A minibinder series against ribonuclease VapC

The binder covers a mostly helical surface of ribonuclease VapC from Halobacteria. One stretch displays aromatic side chains bordered by charged ones, and the neighboring helices and loops form a largely aliphatic patch. All structures here are models of the complex, and every binding outcome is a prediction from them, not a measurement.

Target sequence: MLLDTSFLIDLMNGEEGAVEKARELEADLVQQRLSAMTLFELYYGIARASRSAEERETVESVLASKPIHPADTAVMRKAGRLSGELANDGTPVGDVIIAATAQVVDEPVLTRNESDFDRLGVDIESY

Starting binder, 78 residues: GKVEELQRRFEAAKEAFLELKREMPELTVEDLKQQFAMWFGDQARRFQASPGGTEEENARLLAENQRNTAEMFAALDQ

The predicted pose of the binder on its target:
């Protein structure tokens, strides 16, 4: 299961649906994987908002518990192709890179933003 | 205005990319440069397309984006 950035934010905020879904994944022994793009987006959010050391520690705790797939050449080649196919539709580049990662690892994307990922040709899990 | 906001976003993005580099040593400098160019290029295009700003301000946005890209690439090479 590749977790998108919005799911992690909801989980860190204690949102009931995200907490319940994370518990379900643990009980079913489903591996929870992240894209390196999610790591970047979380650090970008910290830098933009001048967030506290406590908030930074929370982000780092969540990241330390989950394997992260790099945005390597294979991912970025797929992301470039997808971005070219969608040049005029306004899909955020972050979502394109996350979808490309999901294609490389052959896993569904767990997201609140189903419509954004539906057009990127990946399997979607909602919460 | 537009230029000042672009610079604020660049400084935050630079901090985040340097953190990404520290956290994921398996990423090559080339992979990081490609990710920055793709992601921040999209941010800059959205700023240039947004309403407002003078012709001079929009020309300055382009020059600042080129300088920011060179600065980011130099930082990643270190």

The binder's first helix runs along target Phe40, Tyr43 and Tyr44, with target Arg48 and Arg56 nearby. A loop passes over target Pro70, and the second helix covers target Met37, Met76 and Val93. Each candidate is made from the working design, meaning the best so far, and its swaps carry forward only if predicted binding improves.

With Ala16 to Glu in the first helix, predicted recognition of the target is far poorer than in the working design. The alanine sits against target Phe40, Tyr43 and Tyr44, and the candidate has no reliable bound arrangement. A longer, charged side chain probably lacks both room and water among these rings.

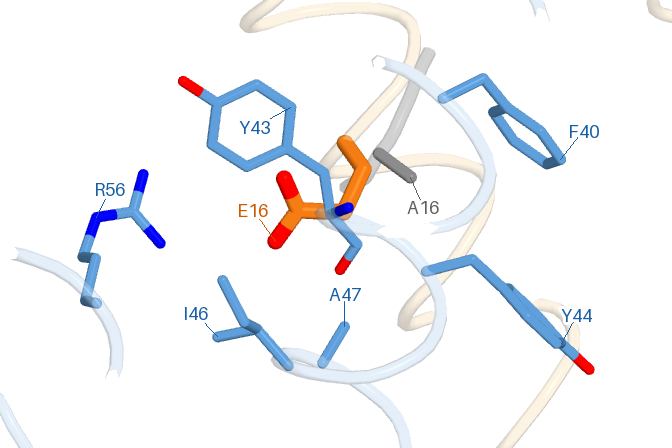
Ala16 to Glu overlaid on the earlier pose, with the old side chain gray, the new one orange, and target residues including Phe40, Tyr43 and Tyr44 blue. Throughout, dashed lines are the polar contacts of just the one model drawn; the text follows the consensus of the predictions, so the two can differ.

The swap Met38 to Leu, in the second helix, is computed to be about neutral for binding. Leucine keeps methionine's contacts with target Met76, Ala79, Val93 and Ile97, although binder Gln34 comes off target Met76. The patch seems to accept either of these similarly sized hydrophobic residues. Met38 stays.

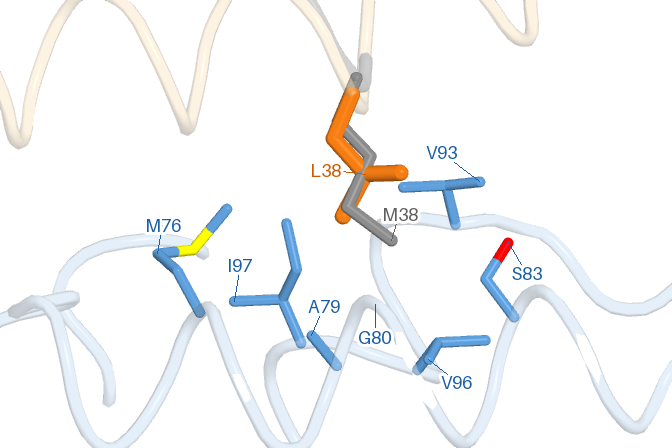
Met38 to Leu among target Met76, Ala79, Val93 and Ile97.

Set against the working design, a candidate with Ala12 to Gly, Leu20 to Lys and Glu26 to Gln ranks far lower for predicted binding. Originally Ala12 meets target Tyr44, Ala47 and Arg48, Leu20 meets target Leu39, and Glu26 meets target Pro70. The candidate cannot be placed with confidence. Glycine may loosen the helix and lysine may bury a charge, but the effects are not separated.

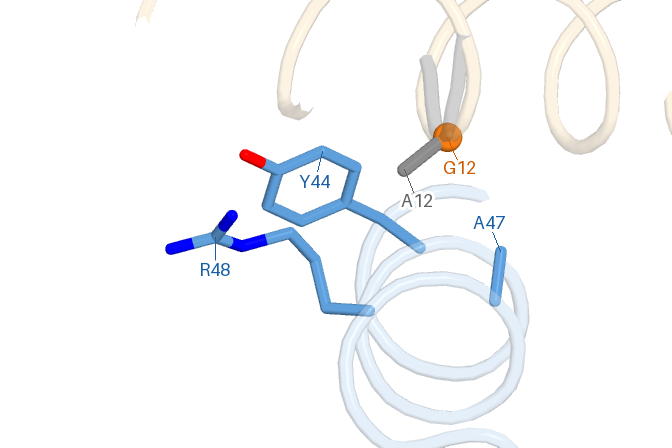
Ala12 to Gly on the earlier pose, beside target Tyr44, Ala47 and Arg48.

Predicted binding after Glu15 to Asp is about the same. Glutamate rests on target Ala47, which the shorter aspartate only grazes, so this first-helix contact seems to matter little. Glu15 stays.

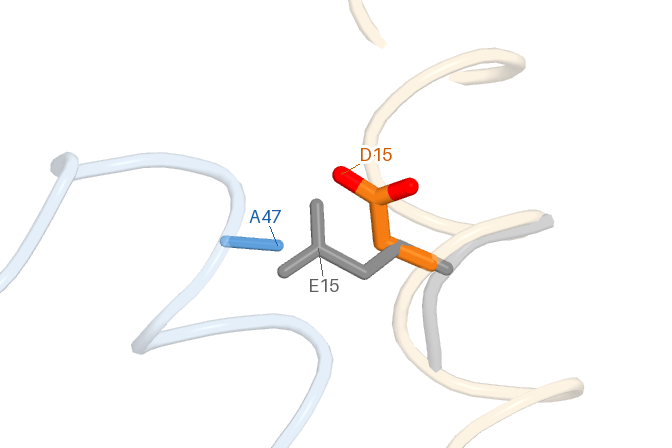
Glu15 to Asp next to target Ala47.

In the candidate combining Arg9 to Phe, Ala16 to Leu and Glu23 to Asp, modelled recognition is far poorer. In the working design Arg9 lies near target Arg48, Ala16 faces the aromatic cluster, and Glu23 leans on target Tyr43. No dependable complex emerges. Crowding at binder position 16 is one plausible cause.

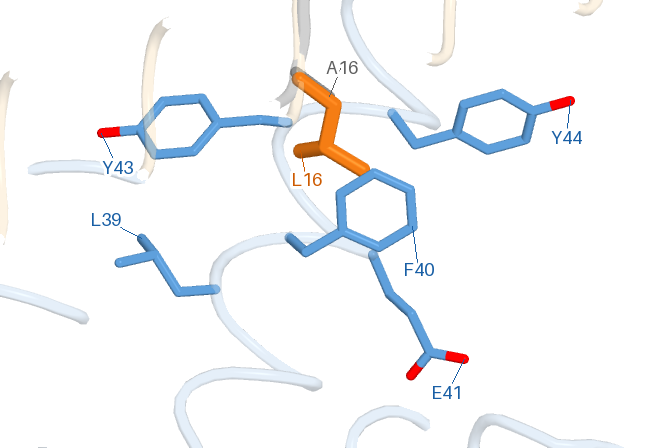
Ala16 to Leu on the earlier pose, with target Phe40, Tyr43 and Tyr44.

For Ala13 to Gln, Met38 to Ile and Trp39 to Lys, the computed verdict is strongly destabilizing for binding. Ala13 normally touches target Tyr44, Met38 fills the aliphatic patch, and Trp39 spans target Met37, Phe40, Tyr44 and Val93. Trading that broad ring for a charged chain looks costly, but the new geometry is uncertain and any of the swaps could contribute.

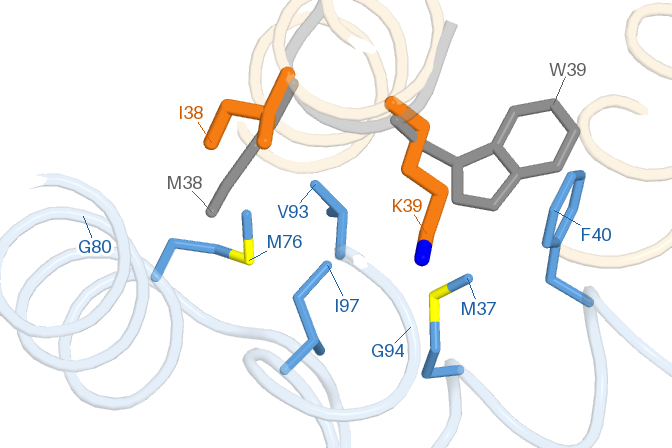
Trp39 to Lys and Met38 to Ile on the earlier pose, near target Met37, Phe40, Met76 and Val93.

Compared with the working design, Glu5 to Val, Arg9 to Val and Glu19 to Asp together rank far lower for predicted binding. Glu5 forms a salt bridge with target Arg48, and Glu19 forms one with target Arg56 while lying on target Tyr43. Removing one acid and shortening the other may undo both pairings, though there is no trustworthy pose to confirm it.

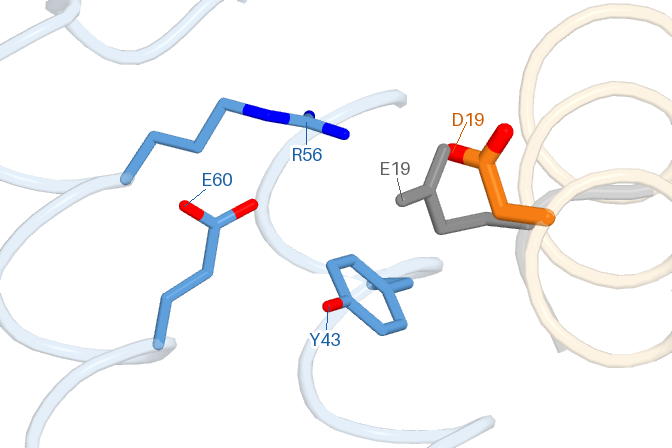
Glu19 to Asp on the earlier pose, with target Tyr43, Arg56 and Glu60.

Binding after Asp31 to Tyr is expected to be much weaker. This second-helix aspartate rests against target Asp72 and hydrogen bonds to target Thr73. With tyrosine the binder finds no convincing placement, perhaps because the ring is too large to sit so close to the target's loop.

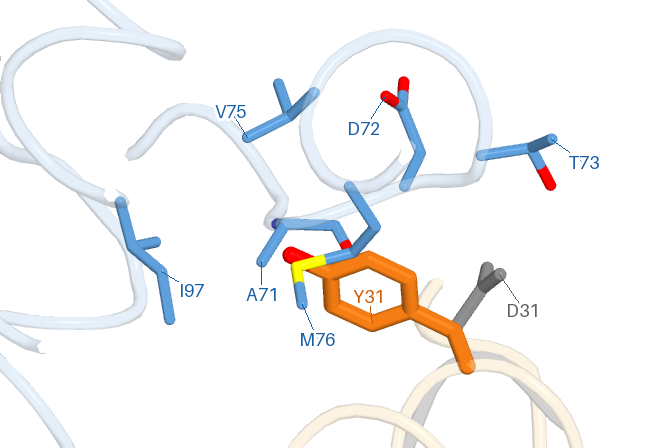
Asp31 to Tyr on the earlier pose, beside target Ala71, Asp72 and Thr73.

With Glu23 to Asp alone, predicted recognition roughly equals that of the working design. Packing against target Tyr43 gives way to a hydrogen bond with it, apparently an even trade. This points to the swaps at binder positions 9 and 16 as the likelier trouble in the earlier combination. Glu23 stays.

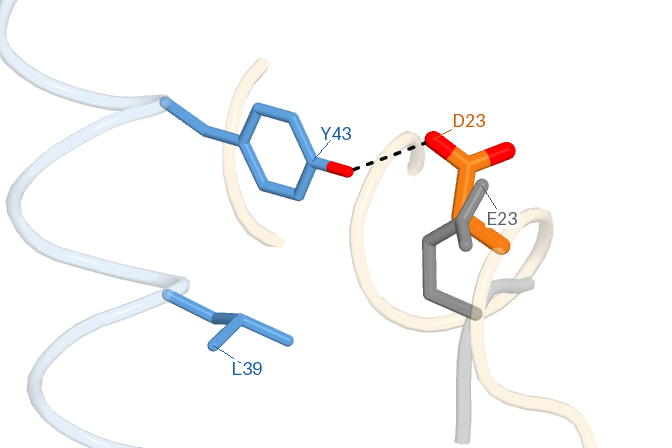
Glu23 to Asp near target Leu39 and Tyr43.

The combination of Ala12 to Ser, Ala16 to Glu and Gln34 to Ser is computed to destabilize binding severely. Both alanines face the target's aromatic helix, and Gln34 touches target Met76. The new contacts cannot be read reliably. Glu16 was already very unfavorable alone, so this says little about the serines.

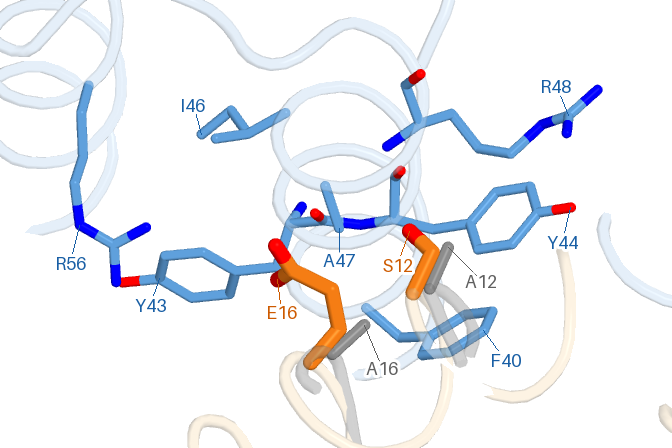
Ala16 to Glu and Ala12 to Ser on the earlier pose, along target Phe40, Tyr43, Tyr44 and Arg48.

Against the working design, the candidate with Phe17 to Gln, Leu27 to Arg and Gln35 to His ranks far lower for modelled binding. Phe17 lies on target Phe40 and Leu27 on target Pro70 and Ala71, while Gln35 only skims the area around target Met37. The candidate's placement is uncertain. Making those two hydrophobic residues polar could explain the loss, and the role of histidine remains open.

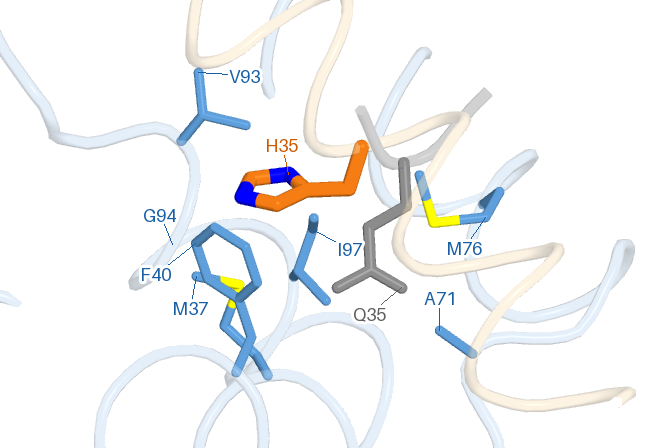
Gln35 to His among target Met37, Phe40, Ala71 and Met76.

Predicted binding after Arg9 to Glu is essentially unchanged. Arginine holds a positive charge near target Arg48, whereas glutamate lies against that residue, forms a salt bridge with it and hydrogen bonds to target Tyr44. However, binder Glu5 loses its own bridge to target Arg48, so the gain may be cancelled. The swap is not kept.

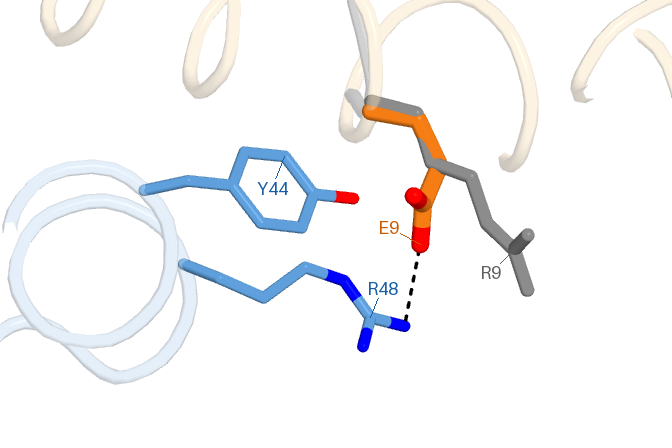
Arg9 to Glu with target Tyr44 and Arg48.

In the Met38 to Ser candidate, computed recognition is far poorer. Methionine reaches target Met76, Ala79, Val93 and Ile97, and with serine no well-defined complex appears. Since leucine was tolerated, this position probably needs nonpolar bulk that a small hydroxyl-bearing side chain cannot supply.

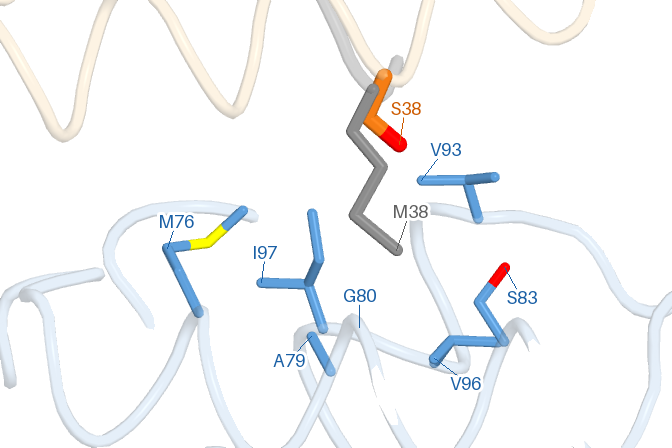
Met38 to Ser on the earlier pose, facing target Met76, Ala79, Val93 and Ile97.

For Arg9 to Ile, the predicted verdict is stabilizing for binding. The like-charge pairing with target Arg48 disappears and isoleucine settles against target Tyr44, although binder Glu23 leaves target Tyr43. Glutamate also removed the repulsion without a net gain, so the benefit may come from adding nonpolar contact while leaving the binder's Glu5 salt bridge intact. This candidate becomes the working design.

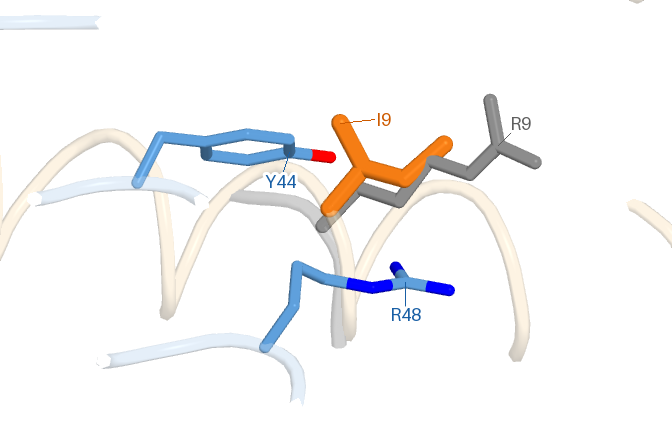
Arg9 to Ile with target Tyr44 and Arg48.

Relative to that design, Phe17 to Tyr, Trp39 to Val and Asp42 to Leu together rank far lower for predicted binding. Phe17 and Trp39 share target Phe40, and Asp42 touches target Val93. No credible pose results. Valine is hydrophobic but probably too small to cover the tryptophan's surface, although that swap is not isolated.

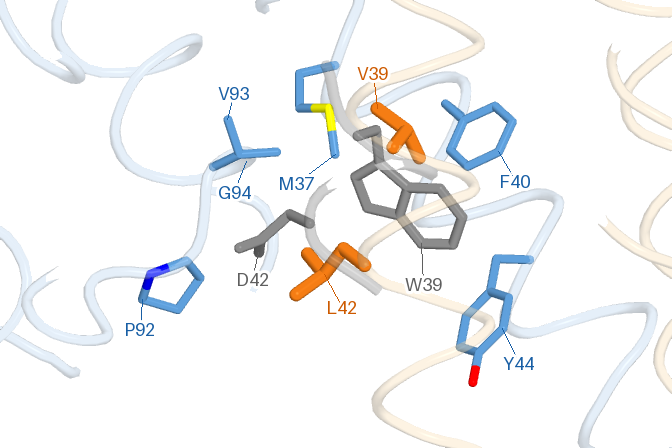
Trp39 to Val and Asp42 to Leu near target Met37, Phe40, Tyr44 and Val93.

Modelled binding after Ala12 to Ile, Ala16 to Met and Leu27 to Met is much weaker. The alanines fit closely around target Tyr44, and Leu27 rests by target Pro70. The candidate's contacts are unresolved, but larger side chains in place of the alanines could hold the binder and target helices apart.

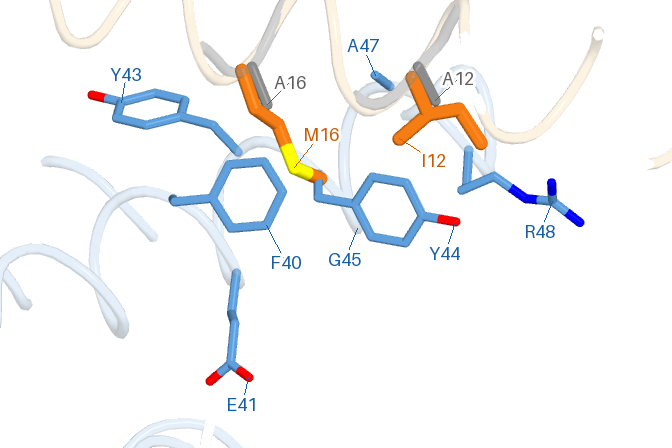
Ala16 to Met and Ala12 to Ile on the earlier pose, against target Phe40, Tyr43, Tyr44 and Ala47.

With Ala16 to Leu alone, predicted recognition is far poorer than in the working design. Alanine's fit among target Phe40, Tyr43 and Tyr44 gives way to an uncertain placement. Both leucine and glutamate fare badly as single swaps, which suggests that size is the main constraint here.

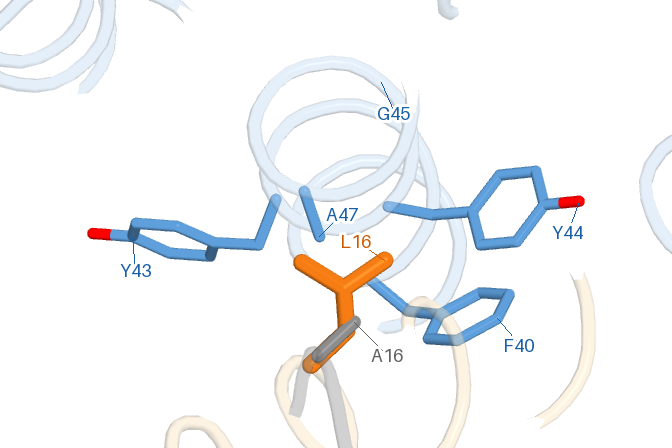
Ala16 to Leu on the earlier pose, among target Phe40, Tyr43, Tyr44 and Ala47.

The set Leu20 to Met, Gln34 to Met and Gln35 to Met is computed to stabilize binding. Met20 keeps leucine's contact with target Leu39 and also reaches target Phe40 and Tyr43. Met34 lies on target Met76, as glutamine did. Where Gln35 only brushed the surface, Met35 nestles against target Ala36, Met37 and Ala71. Flexible nonpolar chains plausibly fill this uneven surface better, though no single swap can take the credit.

The predicted gain comes with shifts elsewhere. Binder Met24 leaves target Ala36 and Pro70, binder Asp31 exchanges its hydrogen bond to target Thr73 for contact with target Ala71, and binder Glu23 approaches the like charge of target Glu60. All three swaps join the working design.

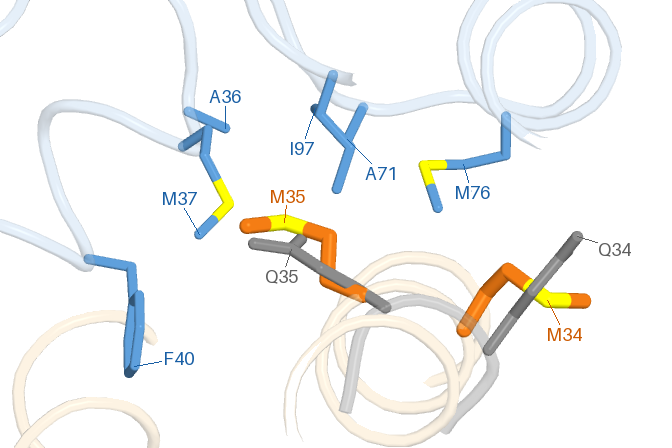
Gln35 to Met and Gln34 to Met with target Ala36, Met37, Ala71 and Met76.

The best design overall carries Arg9 to Ile, Leu20 to Met, Gln34 to Met and Gln35 to Met. Its predicted binding is far better than that of the start, and its interface is modelled with confidence.

Final binder: GKVEELQRIFEAAKEAFLEMKREMPELTVEDLKMMFAMWFGDQARRFQASPGGTEEENARLLAENQRNTAEMFAALDQ

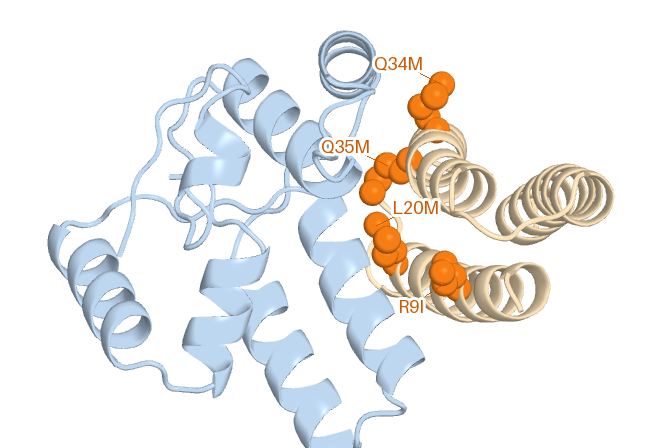
The whole final complex, with the target pale blue, the binder pale orange and side chains that differ from the start as orange spheres.

Along the target's aromatic helix, the predictions favor small side chains at the closest approach and larger hydrophobic ones around them. Alanine at binder position 16 is the clearest preference, while the case for Ala12 and Ala13 rests on combined swaps. Around them, binder Ile9 covers target Tyr44, and binder Phe17, Met20 and Trp39 gather on target Phe40. Of these larger residues, only Ile9 is supported by a single swap.

On the aliphatic patch, the predictions favor methionine or leucine at binder position 38, with methionines at 34 and 35 supported as a group with Met20. At the edges, the best design retains Glu5 and Glu19 opposite target Arg48 and Arg56, while binder positions 15 and 23 accept either acid. The changes to avoid are a larger residue at 16, a small polar one at 38, a bulky ring at 31 and, less certainly, loss of the tryptophan at 39. A new salt bridge is expected to add little if it displaces an existing one.